Substitutions in a minibinder against a Prevotellaceae helicase

The target is a helicase from Prevotellaceae, possibly just one domain of it.

Target sequence: MTQADLVRLYFAKGDVYNSWSYCFNEQCPLAQECAHYLSVTYKKPEQTNGYAIYPDAYHDKKCEHFLQLRLIKMAYGFEKILDELKRKDEGSFRVHMTSYFGSNTSYYRYKLGQTGLVPEQQQYILQWCKGRGYTNMRFDRYTEEVNY

Starting binder: NPGRSRAEQLAELKRRAARAYREFDRLLDEAFERGLSPEEINRRTAPIVRAAFPGADPHLVMLAAQLVRRDNPQFNSATYRRFFRVLDDVLFQ

Predicted starting complex, target first:
Amino acid sequence: MTQADLVRLYFAKGDVYNSWSYCFNEQCPLAQECAHYLSVTYKKPEQTNGYAIYPDAYHDKKCEHFLQLRLIKMAYGFEKILDELKRKDEGSFRVHMTSYFGSNTSYYRYKLGQTGLVPEQQQYILQWCKGRGYTNMRFDRYTEEVNY
Amino acid sequence: NPGRSRAEQLAELKRRAARAYREFDRLLDEAFERGLSPEEINRRTAPIVRAAFPGADPHLVMLAAQLVRRDNPQFNSATYRRFFRVLDDVLFQ
Repeated sequence: MTQADLVRLYFAKGDVYNSWSYCFNEQCPLAQECAHYLSVTYKKPEQTNGYAIYPDAYHDKKCEHFLQLRLIKMAYGFEKILDELKRKDEGSFRVHMTSYFGSNTSYYRYKLGQTGLVPEQQQYILQWCKGRGYTNMRFDRYTEEVNY
Repeated sequence: NPGRSRAEQLAELKRRAARAYREFDRLLDEAFERGLSPEEINRRTAPIVRAAFPGADPHLVMLAAQLVRRDNPQFNSATYRRFFRVLDDVLFQ
């Protein structure tokens, strides 16, 4: 999936912030890999003023505004995992993950899928389960999200 | 401070953004516990942003917050996206 494809998906989802800056510097060596440049295609023609990144931002072979979007596989909720745990493991899972997430409230936000689990958090939970003989565990729901 | 570089200014705003995000995330725990409405959540989160960036250039704040997200891949992307929306709404009204 190209950076242009990711920018297309990002703008189609409508998550773009109001102050998004467009870059019109076609001479920039980074242009074809920069979300700010690639996004110009999605600027509405009637928008004739707004925020822009000026060509001066590129200097010394870099740009502080350079941005690449990523496709991130998010997971939501681990109630299915809990359903698969033997009773002896349920309590230690809860205690361990409450510490990992930092509070009892945060644990329930992640458990119920109110807050998404990033790949690192997913790996941490799955590795804990694997260490106790549980393989092929699945989270409750998955979404691919374009993010920075 | 005429000797303060753009890099130093950006580093300071990144520290402020990270602190503000942690306070925002903690408030979301409270909102979950208390069943707060989206409107009440917005009412409580806007002051966090206003307090963090007095007199700061809004565009530099948004860049700082973007770099903090990049530098902290462990931050929850959904929570950070919501924080970024509050920044945008408060700073660019």

The site on the target includes loop residues Asp15 to Ser19, Tyr51, Glu64 and His65, a helical patch around Thr105 and Arg109, and the terminal Tyr148. The binder faces it with helices 1, 3 and 4.

Every structure and binding verdict here comes from computation, with no experiment behind it. Each design makes substitutions in the parent, the best binder so far.

1. Q: In helix 1, binder Asp25 forms a salt bridge with target Arg109. Is the Asp25Ala variant predicted to bind more strongly? A: No, it appears to bind more weakly. Alanine makes no lasting contact, and binder Phe32 slips off target Gln114, although binder Asn76 gains a hydrogen bond to target Tyr110. Removing a negative charge beside the arginine probably contributes. The parent stays.

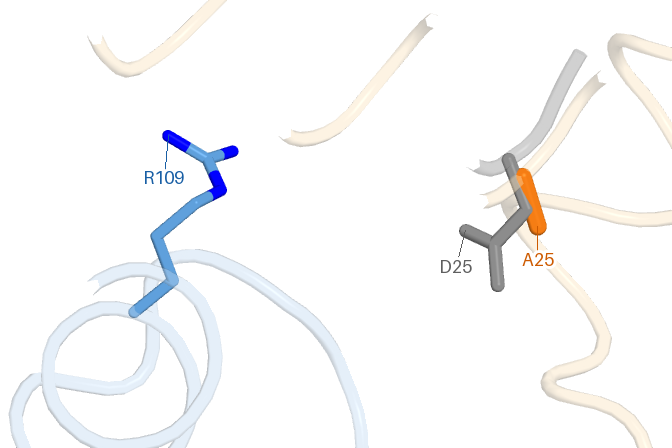
Asp25Ala beside target Arg109, with the old side chain in gray, the new one in orange and target residues in blue. The close-ups each come from a single predicted structure, whose polar contacts are dashed; the discussion ignores those that don't recur across predictions.

2. Q: Binder Glu33, in helix 1, packs against target Thr105 and hydrogen-bonds to it. Does the Glu33Asn variant bind more tightly than the parent in the model? A: No, about as tightly, so the parent stays. Asparagine keeps the packing and hydrogen-bonds to target Arg109 instead. Binder Asp25 loses its salt bridge and Phe32 its contact with target Gln114. The new bond may compensate, so that bridge is not always indispensable.

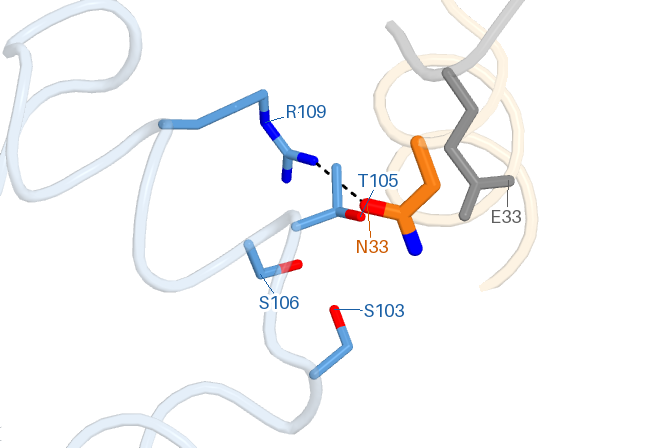
Glu33Asn with target Ser103, Thr105, Ser106 and Arg109.

3. Q: Binder Glu33 bonds to target Thr105, loop residue Gln74 grazes target Val118 and Glu120, and Ala78 in helix 4 brushes target Tyr76. Do Glu33Tyr, Gln74Met and Ala78Ile together weaken predicted binding? A: No, it looks unaffected, and none is kept. Tyr33 and Met74 only skim the target, while Ile78 packs against target Tyr76 and Glu145. That added packing may offset the lost hydrogen bonds to target Thr105 and Ser106.

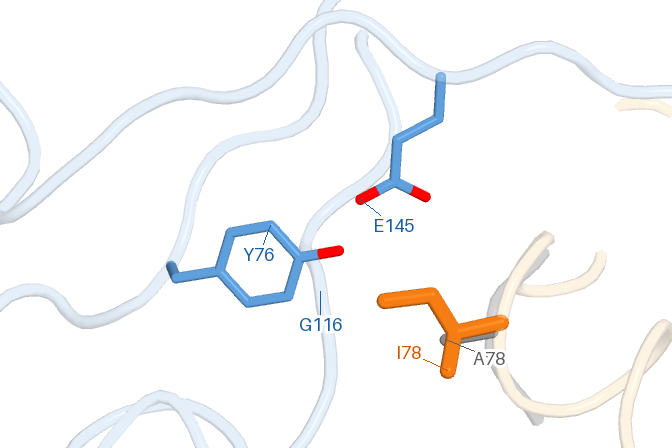
Ala78Ile with target Tyr76, Gly116 and Glu145.

4. Q: Binder Asp29, in helix 1, contacts target Thr105, Ser106 and Arg109. In helix 3, Met62 rests on target Tyr17, and Leu63 on target Glu64 and His65. Do Asp29His, Met62His and Leu63Asp make a better predicted binder? A: No, a far poorer one, with no reliable placement on the target. Losing a salt bridge, making a greasy contact polar, or setting an acid beside target Glu64 could each be responsible. The parent stays.

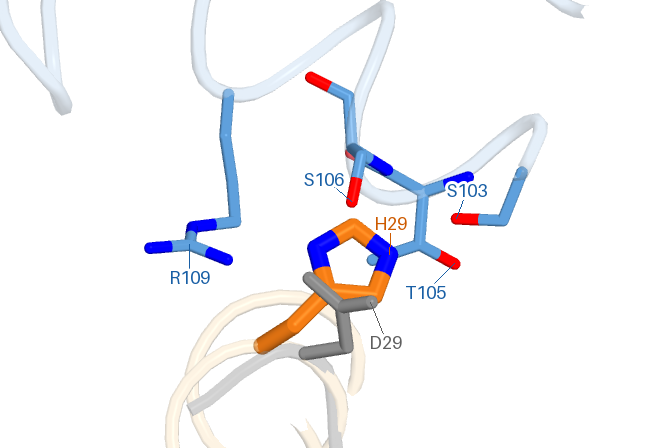
Asp29His, overlaid on the parent's pose, with target Ser103, Thr105, Ser106 and Arg109.

5. Q: Binder Leu28, in helix 1, only grazes target Arg109. Is the Leu28Asn variant predicted to bind more strongly? A: No, it appears comparable and is not kept. Asparagine grazes the same arginine, while binder Gln66 leaves target Leu67. So marginal a contact presumably contributes little in this parent.

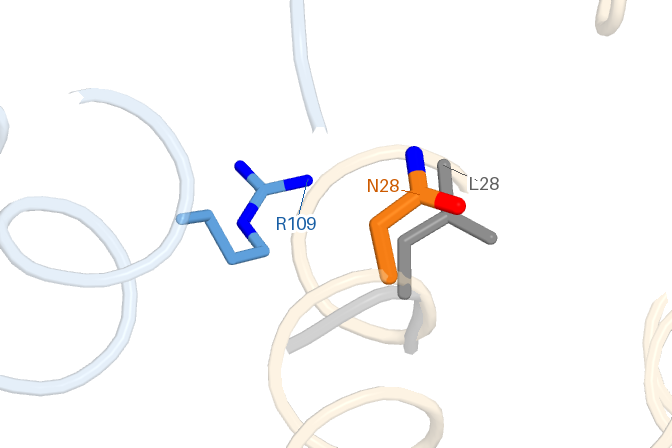
Leu28Asn beside target Arg109.

6. Q: Binder Asp88, in helix 4, packs against target Tyr17 and Asn18 and hydrogen-bonds to the backbone and side chains of target Asn18 and Ser19. Is the Asp88Trp variant expected to bind more tightly than the parent? A: No, far less tightly, and it is dropped. No dependable complex emerges. A small carboxylate accepts hydrogen bonds well from a loop, whereas tryptophan cannot replace them and probably crowds the space.

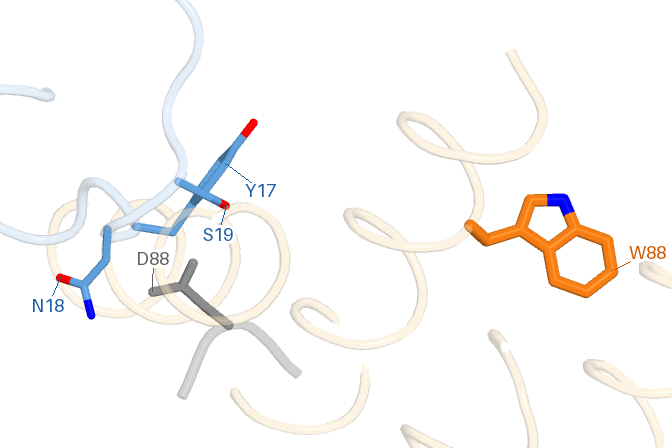
Asp88Trp, overlaid on the parent's pose, with target Tyr17, Asn18 and Ser19.

7. Q: Take binder Asp88 again, bonded to target Asn18 and Ser19. Does Asp88His weaken predicted binding? A: Yes, severely, and the binding mode is again uncertain. Histidine is polar and smaller than tryptophan, so polarity alone seems insufficient. The loop likely needs aspartate's compact shape, its charge, or both. Asp88 stays.

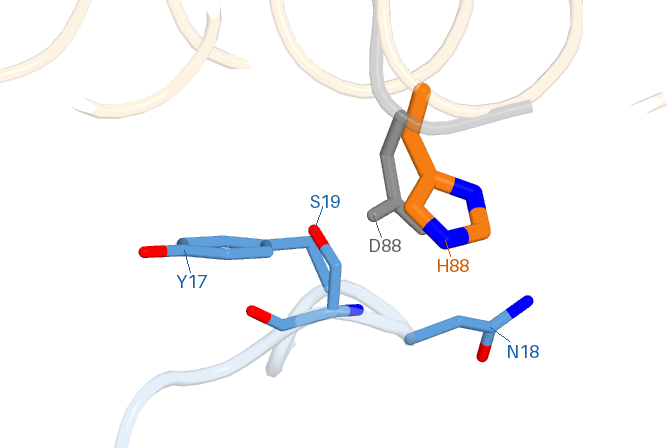
Asp88His with target Tyr17, Asn18 and Ser19.

8. Q: Binder Thr79, early in helix 4, lightly touches target Arg109 and Thr115. Is the Thr79Pro version a better predicted binder than the parent? A: Yes, far better, and it becomes the parent. Proline packs against target Thr115, and binder Leu28, Pro73 and Asn76 settle onto target Arg109, Val118 and Asn147, respectively. Binder Arg69 no longer sits near the like-charged target Arg70, though Asn76 loses its bond to target Gly116. Proline often suits a helix's first turn, and its rigidity may help seat the neighboring residues.

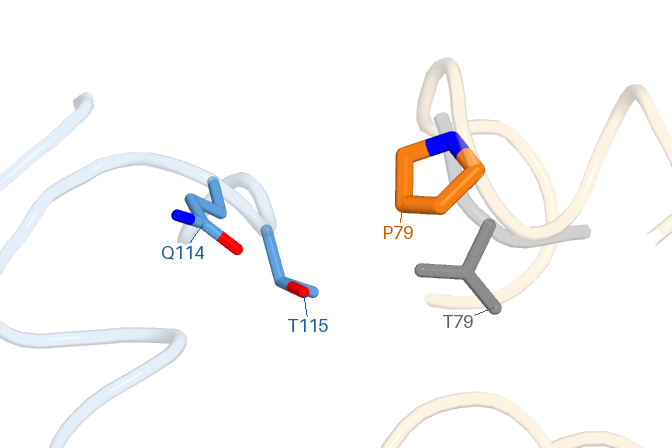
Thr79Pro with target Gln114 and Thr115, the earlier binder overlaid on the variant's pose.

9. Q: In this parent, binder Arg85 in helix 4 forms a salt bridge with target Asp15 and lies against target Tyr17. Is the Arg85Lys variant predicted to bind more strongly? A: No, it appears comparable, so arginine stays. Lysine merely packs against target Asp15, while binder Asp89 gains a hydrogen bond to target Asn18. That bond and the retained positive charge may cover the loss.

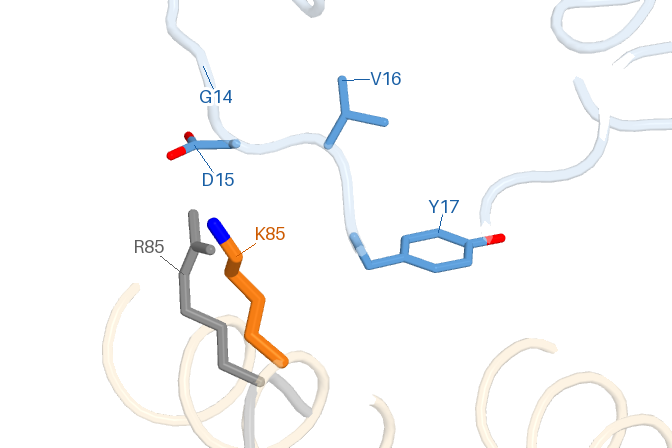
Arg85Lys with target Gly14, Asp15, Val16 and Tyr17.

10. Q: Binder Leu67, in helix 3, has no lasting contact with the target. Does the Leu67Gln variant bind more tightly than the parent in the model? A: Yes, more tightly, and it is the new parent. Glutamine just reaches target Glu64, and binder Arg85 gains a hydrogen bond to the backbone of target Asp15. An amide may suit this acidic neighbor better than leucine does, though so light a touch hardly explains the gain.

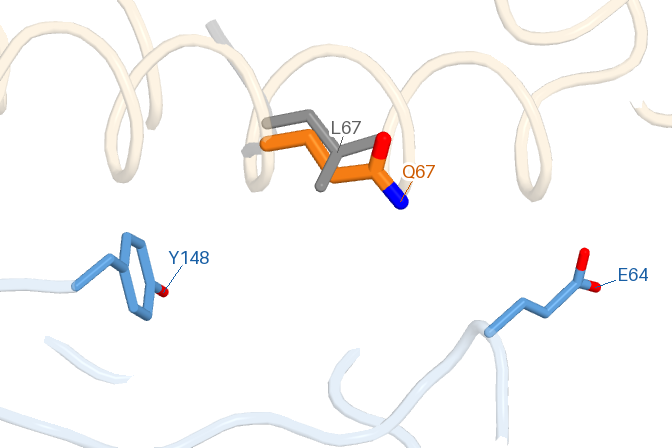
Leu67Gln with target Glu64 and Tyr148.

11. Q: Binder Phe84, in helix 4, packs against target Tyr17 and Tyr148. Does Phe84Met weaken predicted binding? A: Yes, greatly, so the parent stays. Methionine holds only target Tyr17. Binder Leu28, Phe32 and Arg70 also lose their packing on target Arg109, Leu112 and Tyr148, respectively, while binder Ser77 gains a bond to target Asn147. In this particular pose, the aromatic ring seems to brace the interface by spanning the tyrosines.

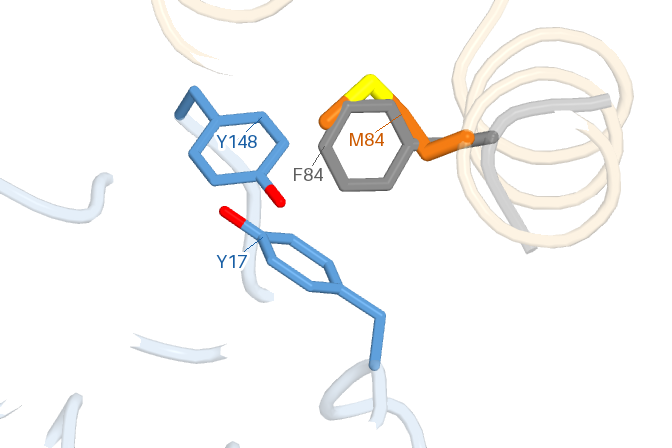
Phe84Met with target Tyr17 and Tyr148.

12. Q: Binder His59, in helix 3, lies against target Tyr51. Is the His59Leu version a better predicted binder? A: No, a much poorer one, and it is dropped. Leucine still packs on that tyrosine, so the local contact does not explain the result. Farther off, binder Leu28 leaves target Arg109, binder Arg70 loses its contacts with target Arg70 and Tyr148, and binder Arg69 again approaches target Arg70. Histidine may help set how the whole binder sits.

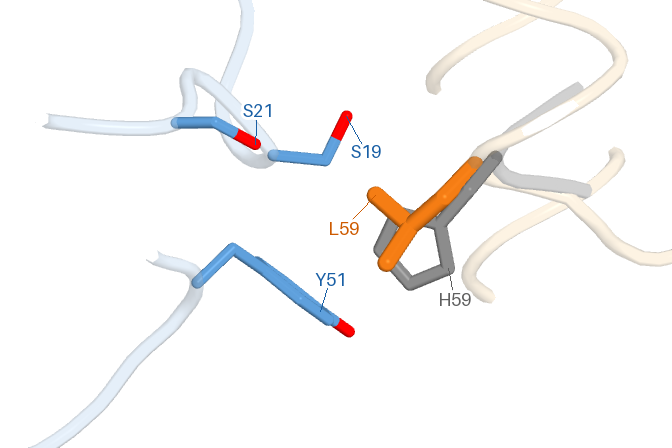
His59Leu with target Ser19, Ser21 and Tyr51.

13. Q: In helix 1, binder Arg6 forms a salt bridge with target Glu64, and Ala18 makes no lasting contact. Binder Phe84 spans target Tyr17 and Tyr148. Is the variant with Arg6Gln, Ala18Glu and Phe84Met predicted to bind more strongly? A: Yes, it appears stronger, and all three pass into the new parent. Neither Gln6 nor Glu18 holds the target, and Met84 again packs only on Tyr17, but the pose shifts. Binder Arg69 now hydrogen-bonds to the backbone of target Tyr148, while binder Ala78 and Pro79 pack on target Gly116 and Tyr110, respectively. Phe84Met alone was costly, so one or both helix 1 substitutions evidently change its setting, perhaps by allowing that shift.

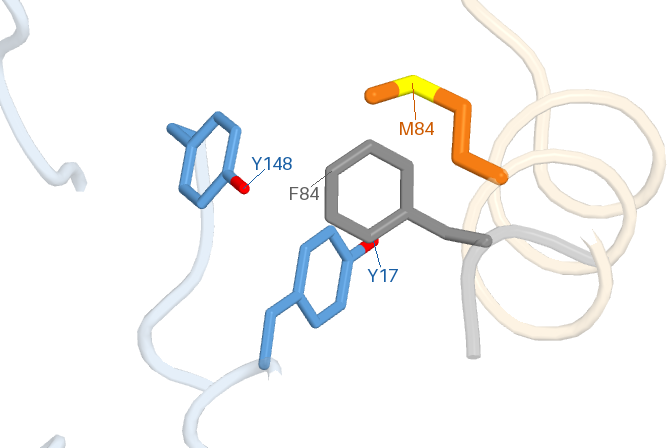
Phe84Met with target Tyr17 and Tyr148.

14. Q: Binder Asp25 pairs with target Arg109, Phe32 in helix 1 nestles among target Thr105, Tyr108, Arg109 and Gln114, and Gln66 in helix 3 rests on target Tyr148. With Asp25Glu, Phe32Tyr and Gln66Ser, is binding expected to be tighter? A: No, far weaker, with no trustworthy pose. A longer acid, an added hydroxyl in close quarters, or a shortened side chain could each spoil the fit. The parent stays.

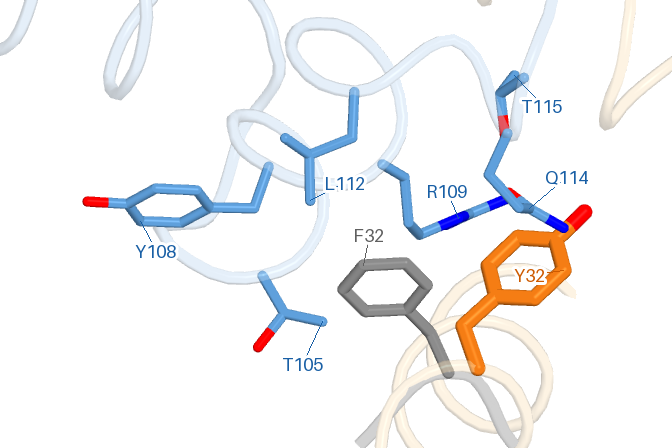
Phe32Tyr, overlaid on the parent's pose, with target Thr105, Tyr108, Arg109, Leu112, Gln114 and Thr115.

15. Q: Binder Gln67 now hydrogen-bonds to target Glu64, Asp88 grips the target's Asn18 and Ser19, and Phe92 in helix 4 packs on those same residues and target Tyr51. Do Gln67Pro, Asp88Lys and Phe92Tyr weaken predicted binding? A: Yes, drastically. The binder cannot be placed with confidence, and the parent stays. Charge reversal at 88 is a natural suspect given designs 6 and 7, but proline could also disrupt helix 3, and the tyrosine's effect is unknown.

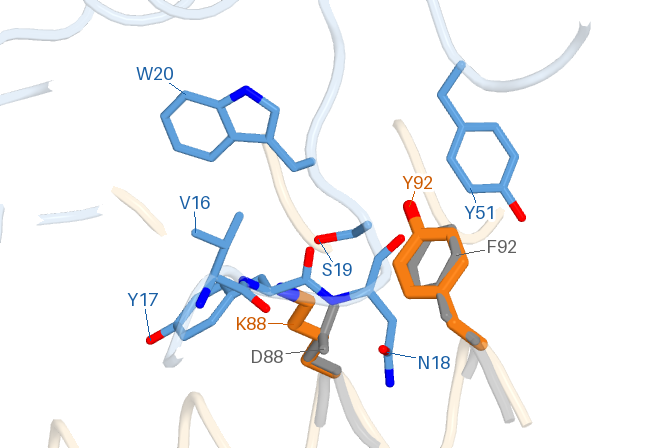
Asp88Lys and Phe92Tyr, overlaid on the parent's pose, with target Tyr17, Asn18, Ser19 and Tyr51.

16. Q: Binder Phe32 sits against the target's Thr105 to Arg109 patch, Leu63 against target His65, and Ala78 against target Gly116. Do Phe32Tyr, Leu63Pro and Ala78Ser make a better predicted binder? A: No, a far poorer one, lacking a credible pose, and it is dropped. Proline within helix 3 may break its backbone hydrogen bonding. Phe32Tyr also appears in design 14, but never alone, so its share remains uncertain.

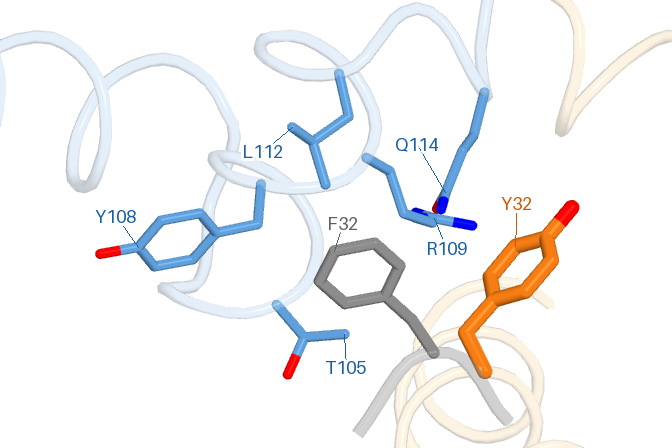
Phe32Tyr with target Thr105, Tyr108, Arg109, Leu112 and Gln114.

The best binder is design 13, carrying Arg6Gln, Ala18Glu, Leu67Gln, Thr79Pro and Phe84Met. Its modelled interface is confident, and it is predicted to bind far better than the start.

Final binder: NPGRSQAEQLAELKRRAERAYREFDRLLDEAFERGLSPEEINRRTAPIVRAAFPGADPHLVMLAAQQVRRDNPQFNSAPYRRFMRVLDDVLFQ

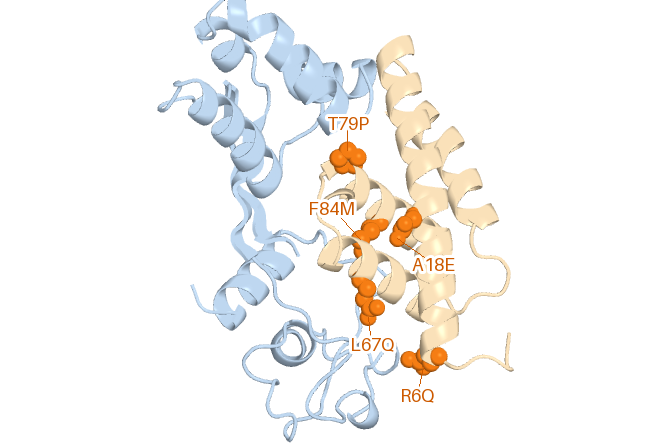
The final complex, with the target in pale blue, the binder in pale orange and side chains that differ from the start as orange spheres.

So what does this target want? The predictions favor a compact acid at binder position 88 for the target's Asn18 and Ser19, a rigid proline at 79 against target Thr115, histidine at 59 on target Tyr51, and polar glutamine at 67 near target Glu64. They also favor keeping binder Asp25 and Asp29 facing target Arg109, and nonpolar packing from binder Phe32, Met62, Leu63 and Phe92, although of these only Asp25 is tested alone. Binder positions 28, 33 and 85 tolerate the replacements tried.

The predictions argue against bulky rings at 88, leucine at 59, alanine at 25 and, less certainly, prolines within helix 3. At 84 they favor phenylalanine in the earlier pose, and accept methionine only alongside the helix 1 substitutions and the shifted pose.